# Tuning a nanobody against 3-dehydroquinate dehydratase

The target, a bacterial 3-dehydroquinate dehydratase: MKILLLNGVNMNMLGRRDPALYGTLTLVELEEIVSERAALIGATVVAEQSNCEGKLVDILQQTDADAVVFNAGAYSHYSYALRDCIECIAVPVVEVHMTDIYKRKEFRHTDVLADVCRARFYGNGINSYIEAVDFAVREWGKNE

The starting binder, a 112-residue nanobody: EVQLVESGGGLVQAGGSLRLSCVASGITDLKGLSAWYRQPPGNERDWVATIYKSYTDYADSVKGRFTVSRDNAKNTLYLQMNSLEPEDTATYYCWDGAHNIWGQGTLVTVSS

Computed backbone of the complex, before any changes:
């Protein structure tokens, strides 16, 4: 089973952001941890990151992965381009946020991707990604 | 076989401290991805802290008060809990990500 780990806007700045919210983990370290977890449960991870909304759309449309684990960053709050993309592609998308967006400022409470994604995991830091990978393998990893 | 055994729970007054331990036995150890979860009475299990190699991460509700650590020589995962509040009352579980194994839990009760 192949999983696309897709991180959106500003996720390349992980480790340089507010440590109270995002901790000290870098994006490379996050990708490493998620890939090692996936390998233990029979999946391979391909990791991509972009700050560009259009690039994220292109990656989602072109992926040959069996599932996507997607943290869109701030785009999750307002990008109908990504919402419509997820809705029209066949590949299932599991949404992730590292923080509990409902404990943050009100403008972050809107999530326009949520109802087009198959599940959502948030508020648990790196564990939100682990939960999303475990979910994807359970739901679509049907290799006995 | 691998078993995880938590210990160190008990009754403590608000503002106090406890140190939980999770000892792994069997062929496997706690060297990979490991975590602490807790289940408050009548509620769902919540994530508390994660450790992977040297990296640690914490739930917002415990940041600055709890510290997760590991002693590879003793095959033991620790949770140091300081400045305890009544809201920290829960059964605390150790999780080994390599085998997806949970401990039996240790009860922590924080009185006001």

Residues are numbered sequentially along each chain, without an antibody numbering scheme. The site combined helical target residues, including I33, E36, R37, N127 and I130, with loop residues such as L25 and N124. At the start, the binder's CDR1 lay against I130, CDR2 reached L25, I33, E36 and N127, and CDR3 met R37. Framework residues added contacts with N124 and N127.

Structures and mutation effects all came from a prediction model, and none was measured. Each trial mutated the best design so far, called the reference, and was compared with it.

## Trial 1: S34N

Against the starting design, S34N in CDR1 was computed to be flat for binding. Neither serine nor the larger asparagine made a lasting contact with the target, and the mutation was dropped.

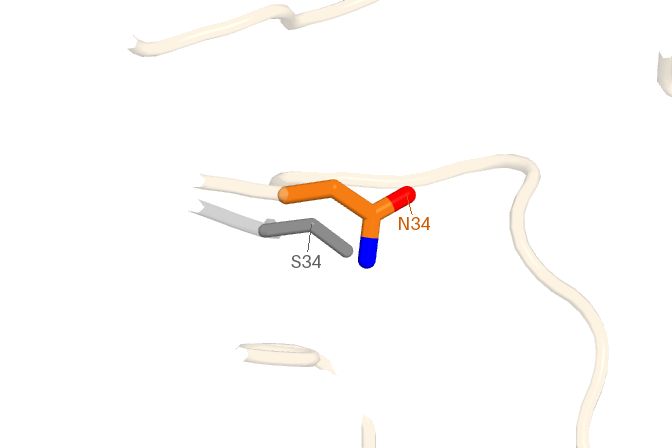
The S34N mutation, with the old side chain gray and the new one orange; target residues, blue in these close-ups, are too distant to appear here. Each close-up shows one of several predicted models, with close polar atoms joined by dashes; some don't hold up in repeat predictions, and the text doesn't count them.

## Trial 2: S34N and G97F

Pairing S34N with G97F in CDR3 gave predicted binding indistinguishable from the reference's. The binder's G97 had hydrogen-bonded to target R37 through its backbone. The variant could not be placed reliably, so what the phenyl ring did remained unknown. Neither mutation was kept.

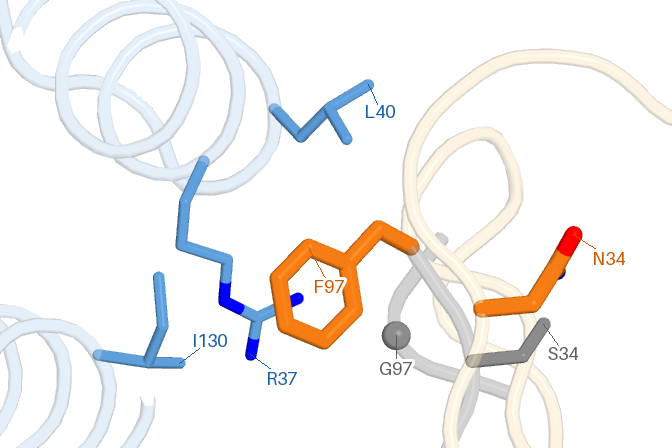
G97F and S34N, with target R37, L40 and I130.

## Trial 3: T50S

The affinity of the CDR2 variant T50S was estimated to be close to the reference's. Serine kept a hydroxyl but lost threonine's hydrogen bond to target N127, while the binder's Y52 traded its contacts with target E36 for packing against E29. The lost bonds were apparently dispensable or compensated. T50 stayed.

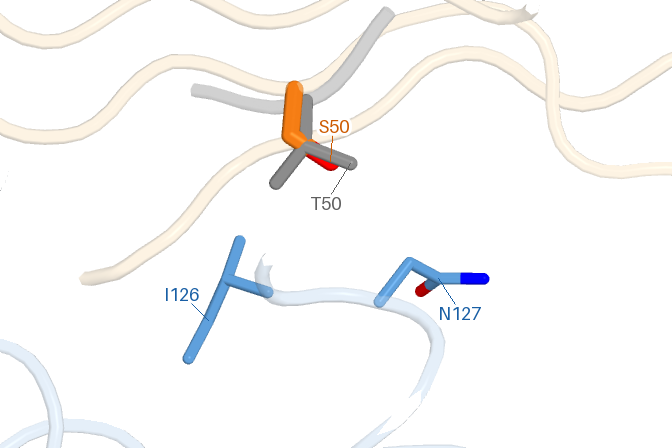
T50S beside target I126 and N127.

## Trial 4: Y52N

In this binder, Y52N reduced predicted binding. The CDR2 tyrosine had rested against target I33 and E36 and hydrogen-bonded to the latter. The variant had no trustworthy pose, but a short amide would plausibly cover less of an isoleucine than a ring does. Y52 was retained.

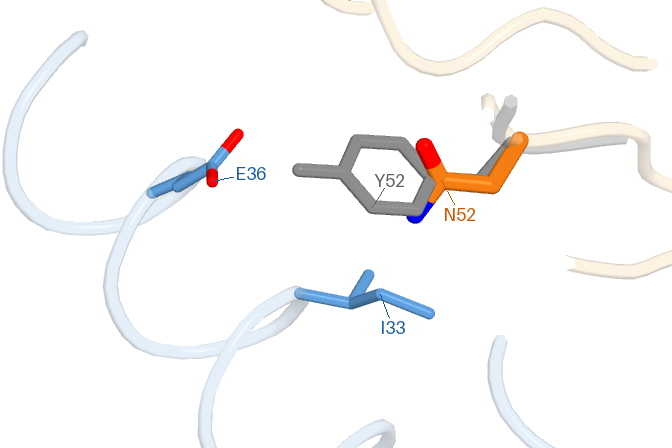
Y52N overlaid on the reference pose, with target I33 and E36.

## Trial 5: L33Y

Introducing L33Y into CDR1 compromised the modelled affinity. The binder's leucine had packed against target I130, a natural pairing of aliphatic side chains. Tyrosine may have been too bulky, though an uncertain pose left that unconfirmed. The leucine stayed.

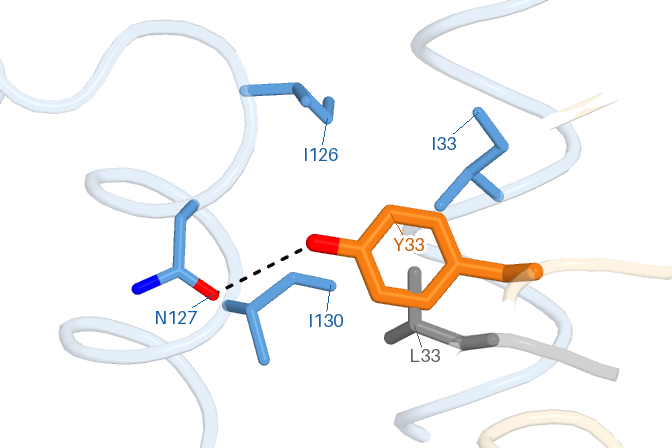
L33Y among target I33, I126, N127 and I130.

## Trial 6: Y55H and A98M

Together, Y55H in CDR2 and A98M in CDR3 pushed predicted binding upward. The binder's Y55 had only packed against target L25. Histidine kept that contact, added packing against T24, and hydrogen-bonded to T24 and E29, as suits a ring that can both donate and accept. The binder's A98 had just grazed target R37 and L40, whereas the longer methionine lay against both and E36, with a backbone hydrogen bond to R37.

Elsewhere, binder Y52 left target E36 and gained L25, binder W95 gained target I130, and binder W47 lost target N127. Neither mutation was tested alone, so the credit could not be divided. Both entered the new reference.

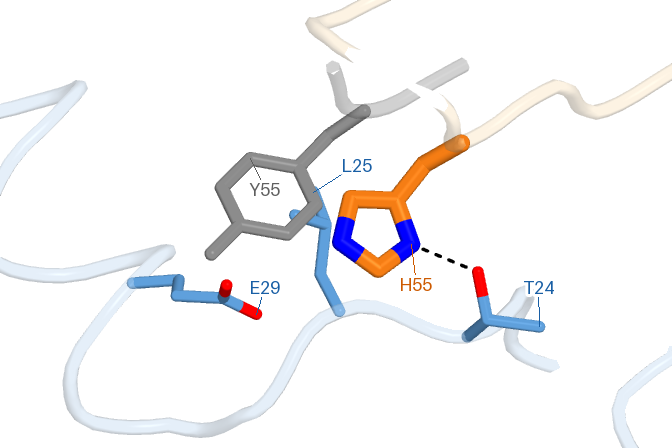
Y55H with target T24, L25 and E29.

## Trial 7: N100D

N100D in CDR3 was computed to be neutral for binding. The binder's asparagine had brushed target R37 and D134. Aspartate put a negative charge near the likewise negative D134, with no evident gain or cost overall, and was not adopted.

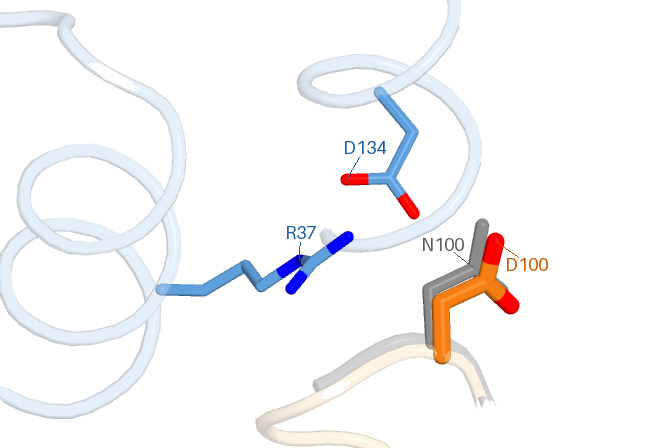
Binder mutation N100D with target R37 and D134.

## Trial 8: G97M

Set against the reference, the G97M variant was predicted to bind far better. The binder's glycine had made only glancing contact with target R37 and I130. Methionine packed against both and against target I33, and binder L33 gained target I126. A flexible, nonpolar side chain probably filled space that glycine had left empty, outweighing binder M98's loss of its E36 packing and R37 hydrogen bond. G97M joined the reference.

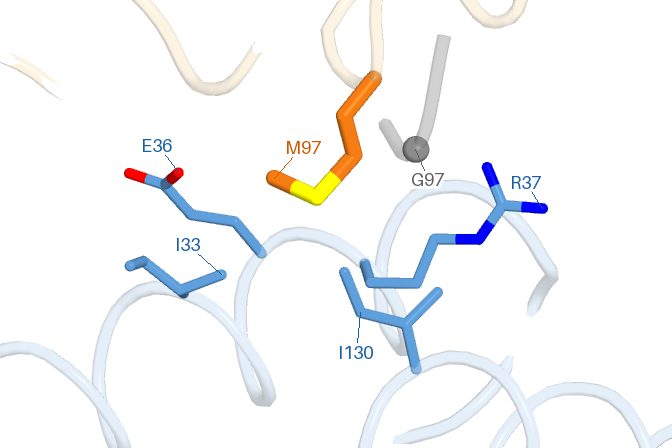
G97M with target I33, E36, R37 and I130.

## Trial 9: L33F

The affinity of the L33F variant was estimated to be lower than the reference's. Phenylalanine touched the same target residues as leucine, I33, I126 and I130, so the contacts alone did not explain the drop. Taken with L33Y, it suggested that an aromatic ring fits these isoleucines less well. Binder L33 remained.

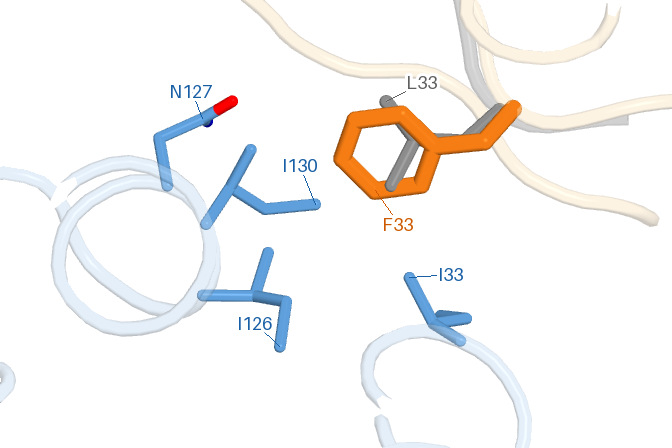
L33F among target I33, I126, N127 and I130.

## Trial 10: Y52S and H55N

Combining Y52S and H55N in CDR2 sharply reduced predicted binding. The binder's Y52 had covered target L25 and I33, while its H55 had packed against T24, L25 and E29 and hydrogen-bonded to T24 and E29. Losing both rings probably removed much of that packing, but no dependable pose emerged and the two effects could not be separated. Both mutations were discarded.

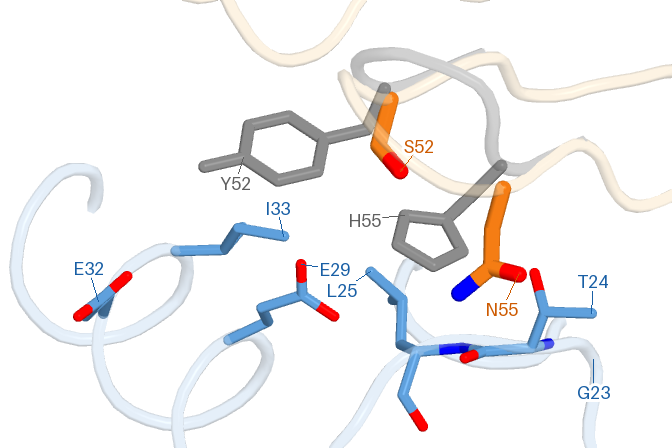
Y52S and H55N overlaid on the reference pose, with target G23, T24, L25, E29, E32 and I33.

## Trial 11: D57N

With D57N in CDR2, the modelled affinity was severely compromised. The binder's aspartate had only skimmed target G125, and asparagine skimmed G23 instead, but the wider interface shifted. Binder K53 gained a salt bridge to target E32, and binder M98 regained E36. Binder M97 exchanged target I33 and R37 for N127, and binder W95 lost I130.

The lost packing may have outweighed the gains, although why removing this charge moved the binder was unclear. D57 stayed.

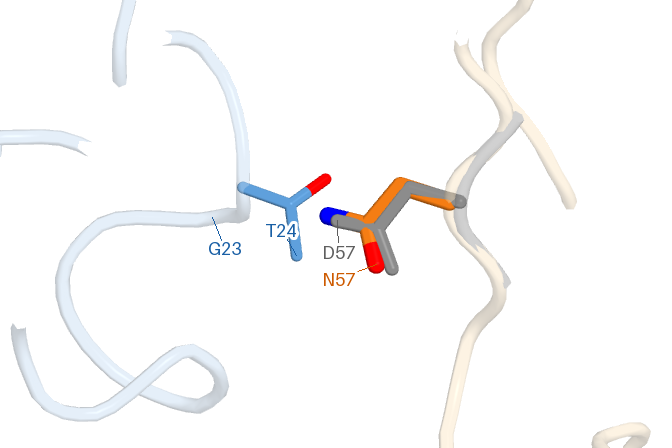
D57N with the reference binder overlaid on the variant's pose, near target G23 and T24.

## Trial 12: Y52K

Y52K drove predicted binding steeply downward. Target E29 and E32 might seem inviting for a lysine, but the tyrosine's actual partners had been the nonpolar L25 and I33. With the variant's placement uncertain, the likely reading was that a charged chain could not replace the ring's broad face. It was not kept.

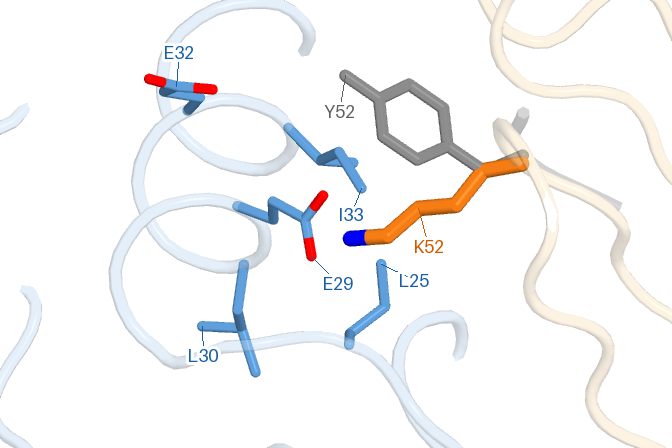
Y52K overlaid on the reference pose, with target L25, E29, L30, E32 and I33.

## Trial 13: T56N

T56N in CDR2 was computed to be strongly negative for binding. Neither side chain held a steady target contact, and the only loss was the packing of neighbouring binder H55 against target E29. That hardly explained so large a drop, though the β-branched threonine may have supported the loop's shape. T56 was retained.

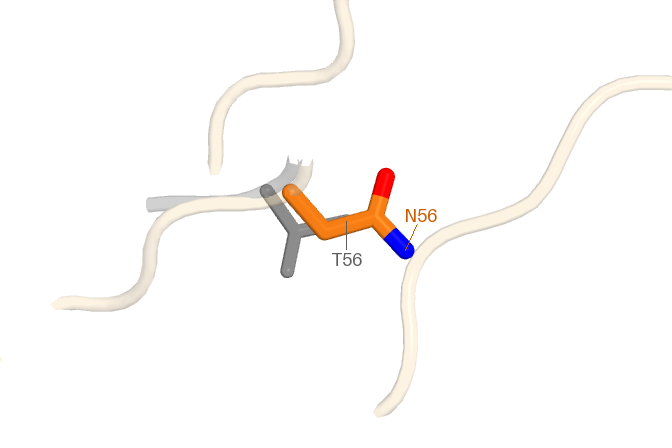
T56N, with no target residue near enough to be drawn.

## Trial 14: N100D

Tried again on the current reference, N100D gave superior predicted binding. The binder's N100 now hydrogen-bonded to target R37, and aspartate turned that into a salt bridge. In trial 7, the same mutation had been neutral and sat near target D134. The two references differed only by G97M, so the methionine probably positioned residue 100 where a negative charge could pay off. N100D was carried forward.

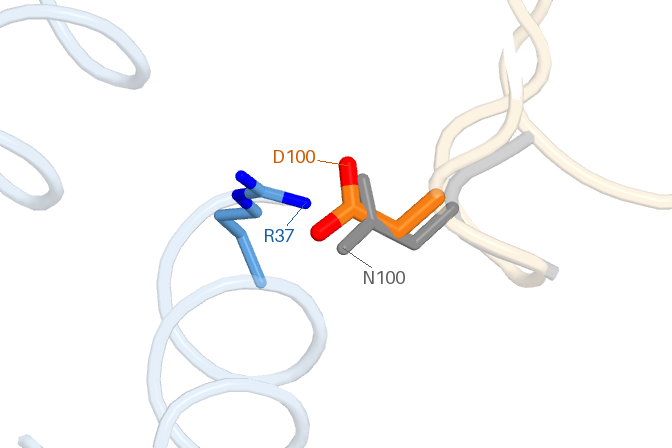
Binder mutation N100D with target R37.

## Trial 15: Y52Q

The affinity of the Y52Q variant was estimated to be far below the reference's. Glutamine still reached target I33 but lost L25, consistent with a slim, polar side chain being unable to span both as the ring had. Y52 stayed.

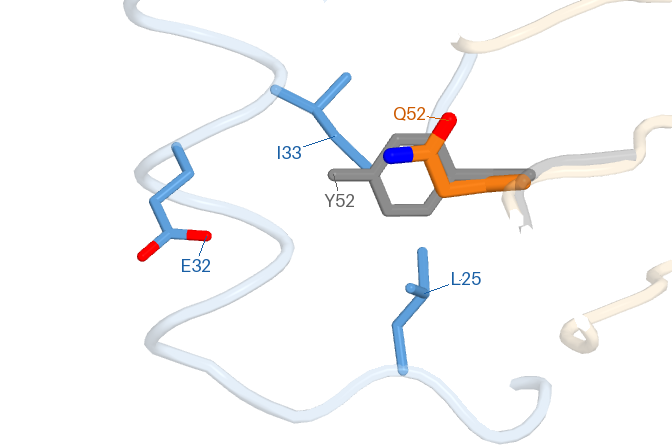
Y52Q with target L25, E32 and I33.

## Trial 16: Y52N and D100Y

In this binder, Y52N with D100Y greatly reduced predicted binding. The pair removed the ring that had covered target L25 and I33 and the charge that had paired with target R37. The pose was unresolved and the blame could not be apportioned, although Y52N alone had been unfavorable in trial 4. Neither was kept.

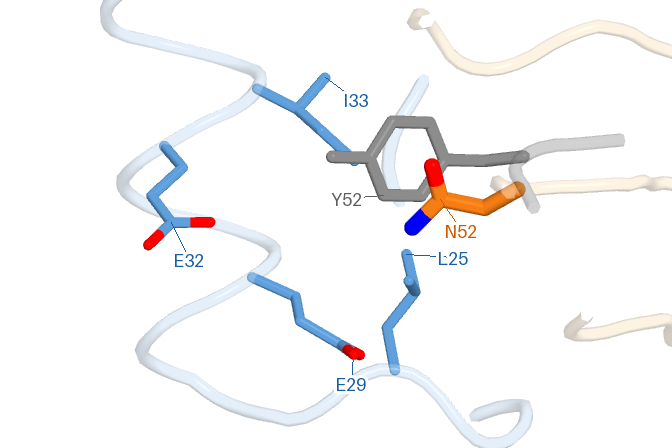
Y52N with target L25, E29, E32 and I33.

## What the target wants from a binder

The best design came from trial 14 and carried Y55H, G97M, A98M and N100D. It had a confidently modelled interface and was predicted to bind far better than the start.

Its sequence: EVQLVESGGGLVQAGGSLRLSCVASGITDLKGLSAWYRQPPGNERDWVATIYKSHTDYADSVKGRFTVSRDNAKNTLYLQMNSLEPEDTATYYCWDMMHDIWGQGTLVTVSS

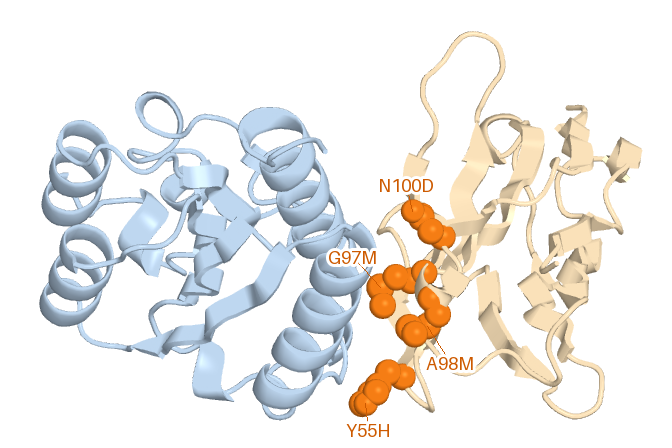
The final complex, with the target pale blue, the binder pale orange and the mutated side chains as orange spheres.

The predictions favor nonpolar cover for the target's isoleucines: binder L33 against I33, I126 and I130, W95 against I130, and a flexible methionine at 97 against I33 and R37. With M97 in place, they favor aspartate at binder position 100 to pair with target R37.

In CDR2, they favor tyrosine at 52, spanning target L25 and I33. Histidine at 55 suited target T24 and E29, but it helped only as part of a pair with M98, which was not among the final design's main contacts.

Around this core, binder Y37 and T50 hydrogen-bonded to target N127, W47 packed against target N124 and N127, and K63 bonded to the backbone of target A20. Binder D60 lay against target K103 but also near the like-charged target D100, a spot no trial explored.

The predictions argue against aromatic rings at binder position 33 and against replacing Y52 with smaller polar or positively charged residues. They also disfavor asparagine at 56 or 57, even though those positions made little direct contact with the target.